The target is the C-terminal domain of a bacterial DnaJ-type chaperone: MRIPPGASEGSKVRVKGKGSVSPFGGPAGDLLLQLHVEPHPYFRMEGDDLHVDLPITVTEAYRGAKVRVPTPDGSVTMTVPAGSQSGKSARLRGKGIARRGRLPGDLYVHFQVQVPTSQDKAVEQAMETLLAFEQDVRSDLHF

The starting design is a 69-residue minibinder: SMQTIDIFIRDELVKARYPDGEVELMPLSELPRFFRSFGVEMEILRSTQYMLEYRLSDGSVHIVEAEPQ

Modelled complex:
Amino acid sequence: MRIPPGASEGSKVRVKGKGSVSPFGGPAGDLLLQLHVEPHPYFRMEGDDLHVDLPITVTEAYRGAKVRVPTPDGSVTMTVPAGSQSGKSARLRGKGIARRGRLPGDLYVHFQVQVPTSQDKAVEQAMETLLAFEQDVRSDLHF
Amino acid sequence: SMQTIDIFIRDELVKARYPDGEVELMPLSELPRFFRSFGVEMEILRSTQYMLEYRLSDGSVHIVEAEPQ
């Protein structure tokens, strides 16, 4: 379907004469504003900064790991320090809100430790083994 | 020649990718101002993680649905 200049066909808005100028001296072509809606919002905004929750496994949190993290410009690899806990964060400088001509904000990556959900006997045995080493994680609660 | 700015909307965050590969990020609330910089008046009527509904100056209403993942 042909889209008239300045009109929309759902995901596309055509702007007459805002495209590039031909090197052969002809008039500039049109500019197309192409809209895409993507599900699964990763990022929360706070001023110029972005925040993302990053699921990590128990073993990644315990012994450290290199993991892929979404950023607005694609994925990057980051290090999860050994001993990371849920709620701890890392900062990726300059990966936040980025307007033309302005310094960008930062991306804060918040670790969210995920426990295993497998019911395999090997996993159940690992959990039983861990039980002997558990500490009181609520000792700071005074009620 | 025809050039395209790809505008990716993920809830409250908008990424504009220019033909030269440069990227600009803005809050969704600034999308109407971004369109106005190209001479296009638009108003966001509704936005969810699955769709954007907007109106142009001629009163027409348009819906962009999320692309399958």

Its first strand pairs with target residues D30 to E38, while binder I5, I7, F35 and F38 cover the hydrophobic patch of target L31, L33 and L35. The binder's third strand meets target A98 to R100. All structures and binding effects here are computed, not measured. Each mutant changes the parent, the best design so far, and residues are the binder's unless marked as the target's.

## Mutant 1

Is it true that E24->K with V40->I would leave binding unaffected?

Prediction: Yes, essentially. K24 loses the glutamate's contacts with target R99 and R100, as fits a positive charge near arginines, and E30 loses its salt bridge to target R99. Loop residue I40 still touches target V13. The parent stays.

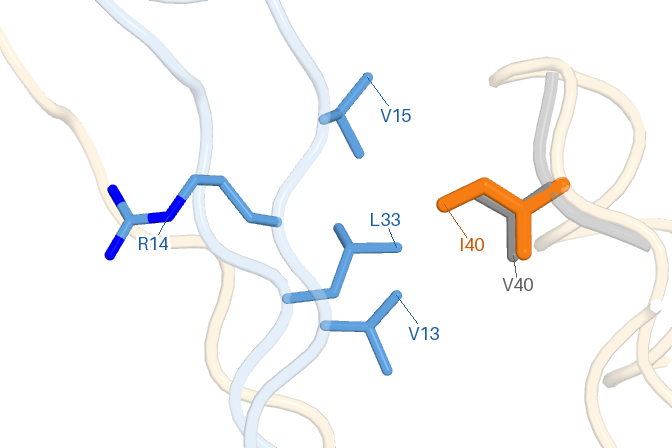
V40->I near target V13 and V15, with the old binder overlaid on the new pose, the old side chain gray, the new orange and target residues blue. Here and below, any dashes link polar atoms that lie close in one sampled model; the discussion ignores those that don't recur across predictions.

## Mutant 2

How does I7->A with E22->Q compare with the parent?

Prediction: It probably matches the parent, which stays. A7 no longer reaches target L33 and L35, and neutral Q22 loses the salt bridge to target R100. The backbone hydrogen bonds from position 7 to target Q34 and H36 survive, which may explain the tolerance.

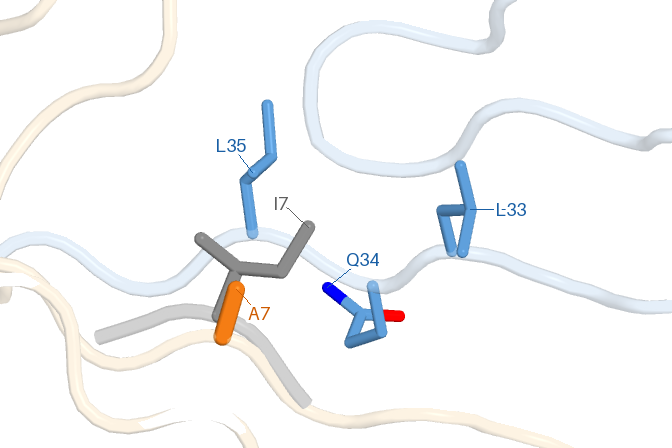
I7->A beside target L33, Q34 and L35.

## Mutant 3

Would R10->K with E67->R make the binder better?

Prediction: Probably not; it looks unchanged. Lysine preserves the salt bridge to target E38 but leaves target P41 and Y42. Near the binder's end, R67 loses hydrogen bonds to target H36 and V37. Neither replacement is kept.

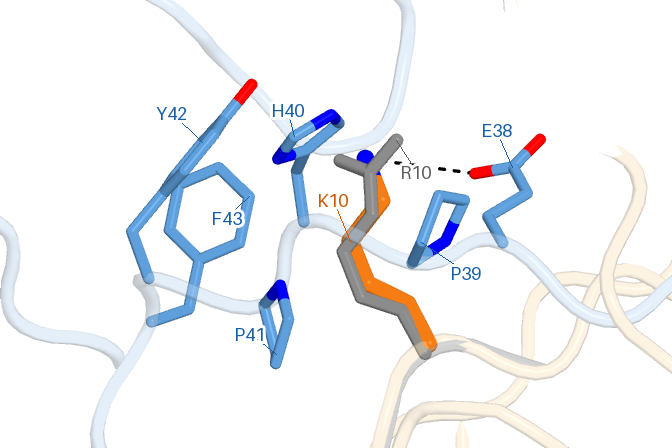
R10->K beside target E38, H40, P41 and Y42.

## Mutant 4

Does L25->P with E67->Y raise binding?

Prediction: It doesn't; binding is flat. Proline, which has no amide hydrogen, loses the third strand's backbone bond to target A98 and the contact with target P72. Y67 only grazes the target. The contacts don't explain why this costs so little. The parent stays.

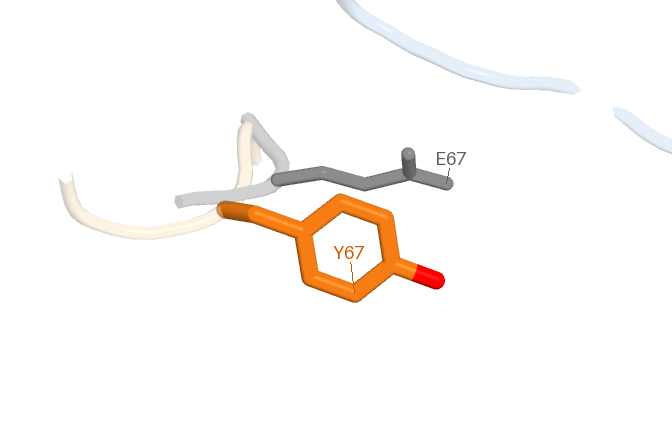
E67->Y, with the old binder overlaid on the new pose and no target residue close enough to draw.

## Mutant 5

Is it true that Q3->S with L13->F would leave binding unaffected?

Prediction: Yes, essentially. S3 leaves target S20 but keeps its backbone pairing. In the second strand, the larger F13 retains target F43 and trades target L50 for H40 and P72. The parent stays.

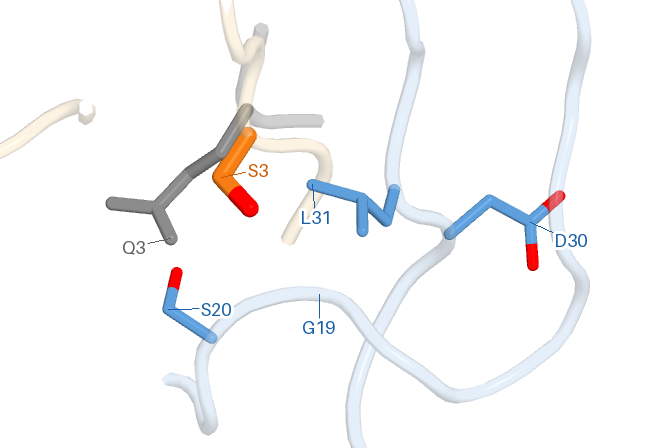
Q3->S beside target S20 and D30.

## Mutant 6

How does T4->A with E65->P compare with the parent?

Prediction: It probably performs alike. Alanine touches target L32 as threonine does, and sixth-strand position 65 only brushes target V37 either way. Neither replacement is kept.

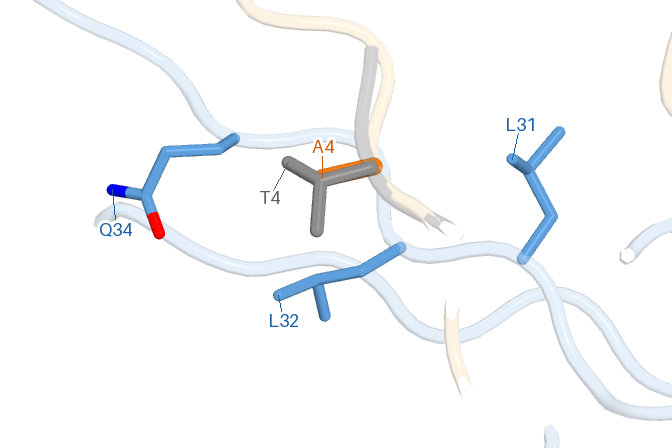
T4->A beside target L32 and Q34.

## Mutant 7

Would Y18->Q with T48->L make the binder better?

Prediction: Probably not; it looks level with the parent, which stays. Q18 gives up the aromatic ring that rests on target R100, and L48 loses a marginal contact with target V37. Both positions seem peripheral.

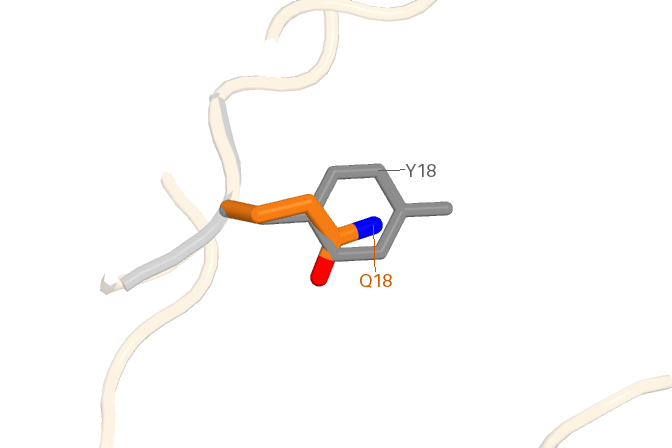
Y18->Q, with the old binder overlaid on the new pose and no target residue within drawing range.

## Mutant 8

Does D20->E with Y54->I raise binding?

Prediction: No, binding holds steady. Loop position 20 has no stable target contact with either acid. In the fifth strand, I54 loses tyrosine's hydrogen bonds to target S8 and G10 and scarcely reaches target V13 and L35. New packing by I9 and L56 may compensate. The parent stays.

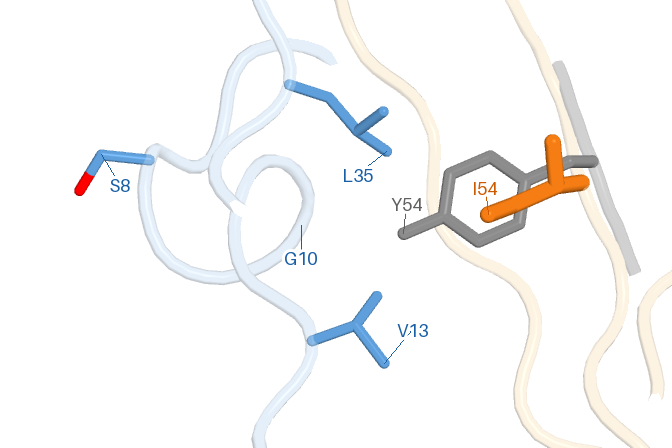
Y54->I among target S8, G10, V13 and L35.

## Mutant 9

Is it true that M2->P with E30->D would leave binding unaffected?

Prediction: Yes, more or less. Position 2 shifts from target D30 to target L32. In the binder's helix, the shorter aspartate still forms the salt bridge to target R99. The parent stays.

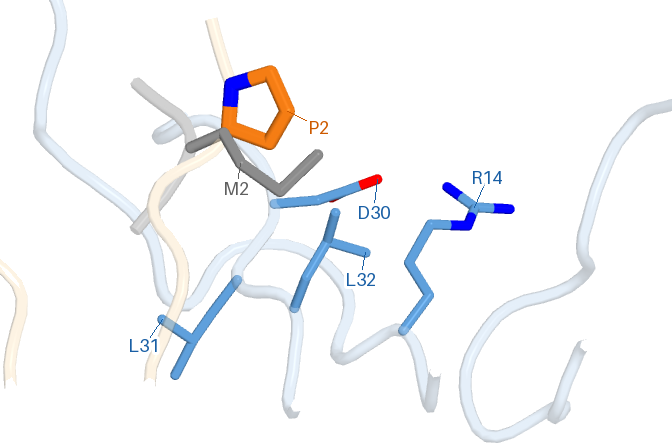
M2->P near target D30 and L32.

## Mutant 10

How does R10->Y with E12->D compare with the parent?

Prediction: It probably outperforms the parent, and takes its place. At the end of the first strand, Y10 lies against target E38, giving up arginine's salt bridge and its contacts with target H40, P41 and Y42. Loop residue D12 still touches target M45, now joined by L13. These contacts don't readily explain the gain, and neither replacement can be credited alone.

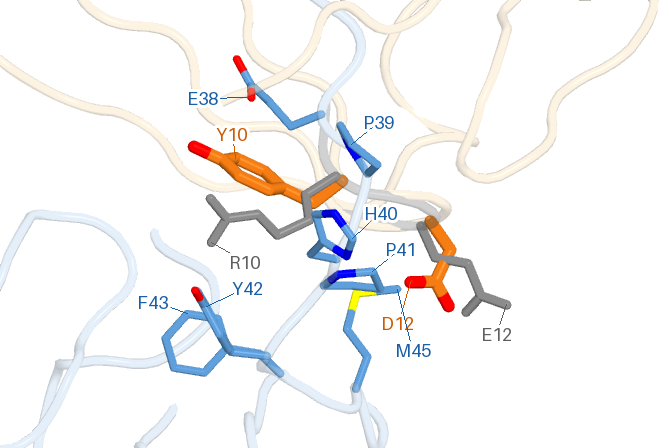
R10->Y and E12->D near target E38, H40 and M45.

## Mutant 11

Would D6->N with F8->W make the binder better?

Prediction: Probably, yes, and both are carried forward. N6 keeps the hydrogen bond to target H36, though not the packing against it. W8 covers target H36 and E38, as phenylalanine does. The broader ring may fit better, or removing a negative charge from a strand that runs past target E38 may help.

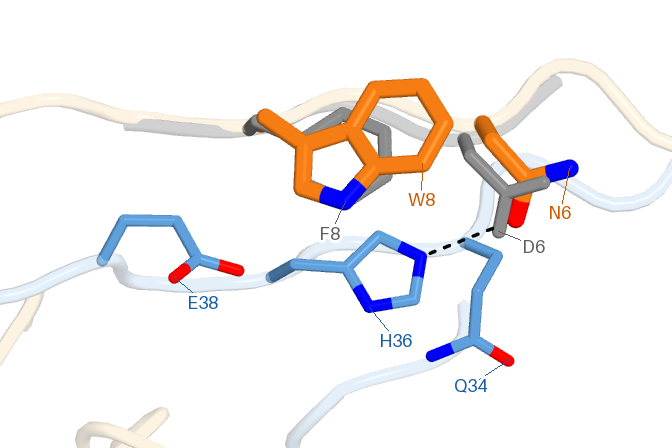
F8->W and D6->N beside target Q34, H36 and E38.

## Mutant 12

Does Q3->M with L13->I raise binding?

Prediction: It doesn't; binding is about the same. M3 adds a contact with target G19, and I13 meets the same hydrophobic group as leucine: target F43, M45 and L50. The parent stays.

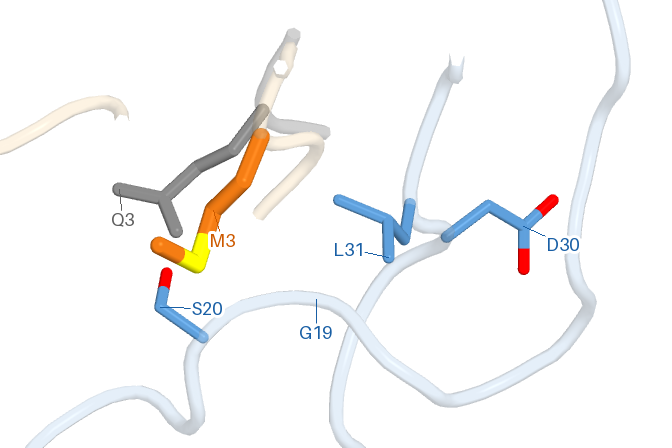
Q3->M beside target G19 and S20.

## Mutant 13

Is it true that L25->I with H62->R would leave binding unaffected?

Prediction: No, binding would rise, making this the new parent. I25 keeps target P72, I97 and the backbone bond to target A98, and now also packs against that alanine. In the sixth strand, R62 extends from target S8 to G10. Binder V23 gains target D73, and I9 gains target V37. Isoleucine's preference for strands may contribute, though arginine could share the credit.

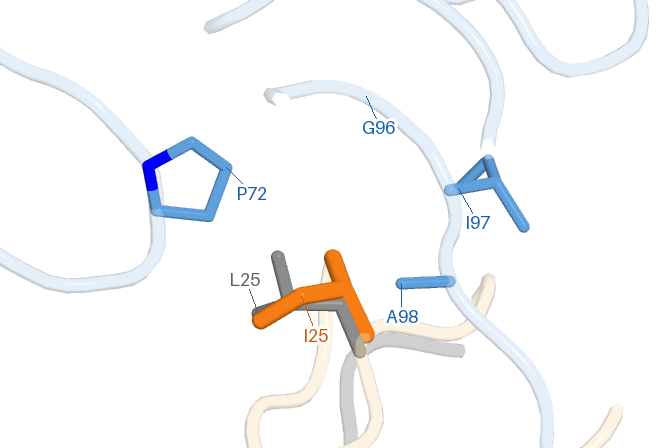
L25->I beside target P72, I97 and A98.

## Mutant 14

How does Y10->R with I25->L compare with the parent?

Prediction: It probably underperforms the parent, which stays. R10 regains its salt bridge to target E38 and its contacts with target H40 to Y42. L25 loses the packing on target A98, and the new V23 and I9 contacts disappear. Since D12 and R62 remain, Y10, I25 or both appear to matter.

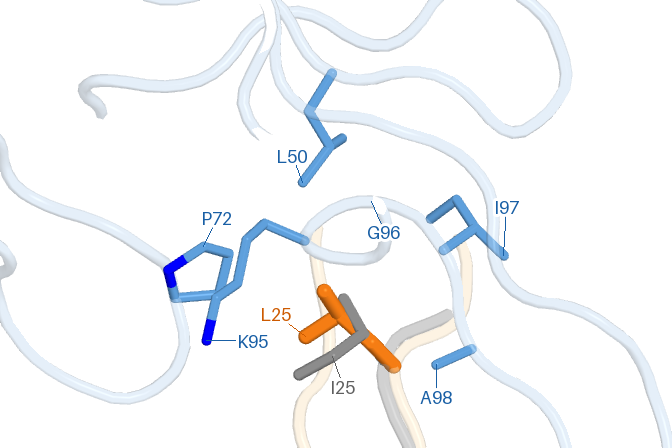
I25->L beside target P72, I97 and A98.

## Mutant 15

Would S1->G with E41->D make the binder better?

Prediction: Probably not; little changes. Glycine loses serine's hydroxyl but keeps a backbone bond to target S20. Loop position 41 stays clear of the target. Neither replacement is kept.

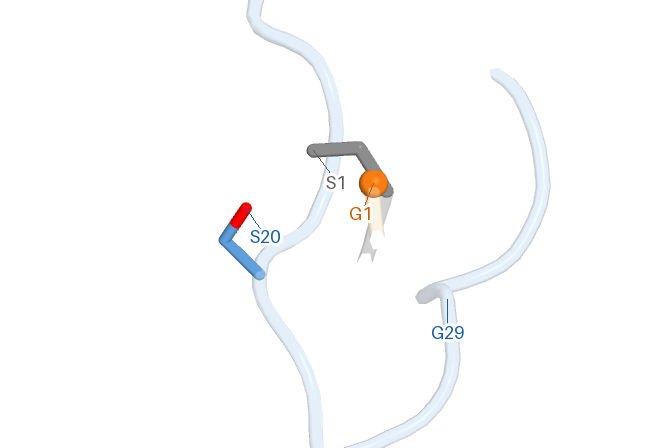
S1->G near target S20 and G29.

## Mutant 16

Does M26->Q with F38->I raise binding?

Prediction: No, binding is flat. Q26 lies against target R99 as methionine does. In the helix, I38 still covers target L31 and L33, suggesting that an aliphatic side chain serves as well as a ring. The parent stays.

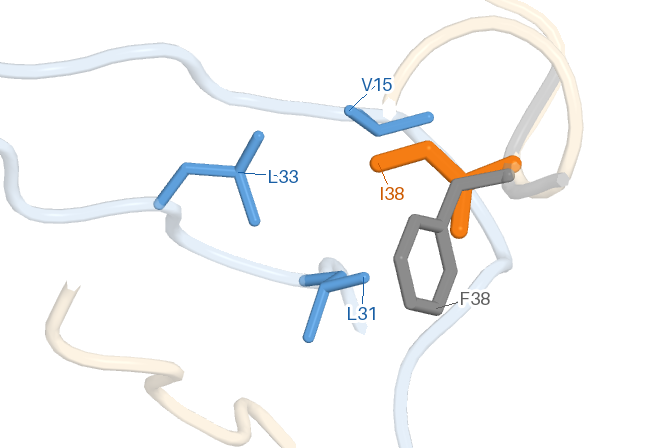
F38->I beside target V15, L31 and L33.

## Mutant 17

Is it true that D12->G with I25->D would leave binding unaffected?

Prediction: No, binding would drop sharply. G12 hardly reaches target M45. D25 keeps its backbone bond and touches target I97 and A98, but loses target P72, while V23 loses target D73. Since an earlier parent tolerates proline at 25, placing a charge against this nonpolar patch is a likelier cause than lost packing. Glycine may also loosen its loop. The parent stays.

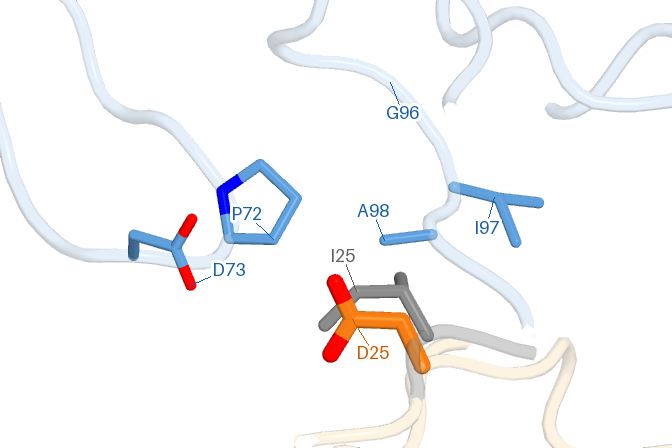
I25->D near target P72, D73, I97 and A98.

## Mutant 18

How does S1->T with E65->R compare with the parent?

Prediction: It probably matches the parent, which stays. Threonine keeps most of serine's hydrogen bonding to target S20. R65 exchanges glutamate's salt bridge with target R2 for a hydrogen bond to that residue's backbone.

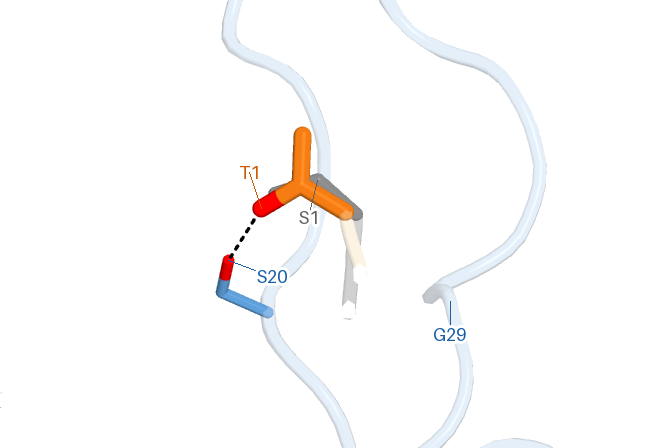
S1->T near target S20 and G29.

## What the target wants

The best design is mutant 13, predicted to bind far better than the start: SMQTINIWIYDDLVKARYPDGEVEIMPLSELPRFFRSFGVEMEILRSTQYMLEYRLSDGSVRIVEAEPQ

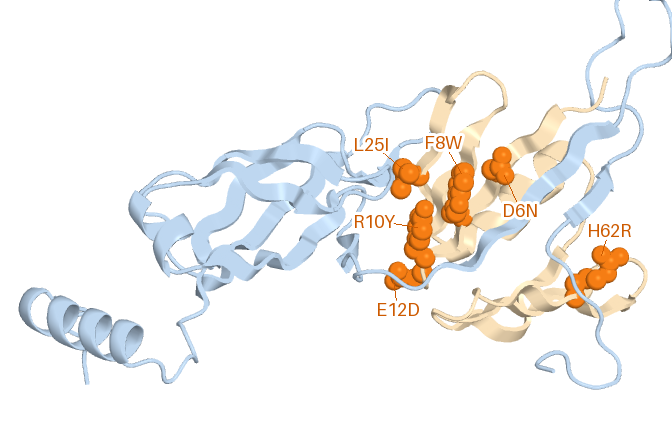
The final complex, with the target pale blue, the binder pale orange and the side chains that differ from the start as orange spheres.

It carries D6->N, F8->W, R10->Y, E12->D, L25->I and H62->R. The predictions favor a binder that pairs its backbone with the target: positions 3 to 9 along target D30 to E38, position 25 with target A98, and positions 61 and 63 with target S8 and G10. Hydrophobic side chains at 5, 7, 35 and 38 cover target L31, L33 and L35, although 7 tolerates alanine. Position 13 suits a sizeable hydrophobic residue facing target F43.

The predicted gains come in pairs: a neutral hydrogen-bonding residue at 6 with tryptophan at 8, over target H36 and E38; tyrosine at 10 with aspartate at 12; and isoleucine at 25, against target P72, I97 and A98, with arginine at 62. The salt bridges to target R99 and R100 seem individually dispensable. The models disfavor arginine at 10 combined with leucine at 25 and, most strongly, aspartate at 25 combined with glycine at 12.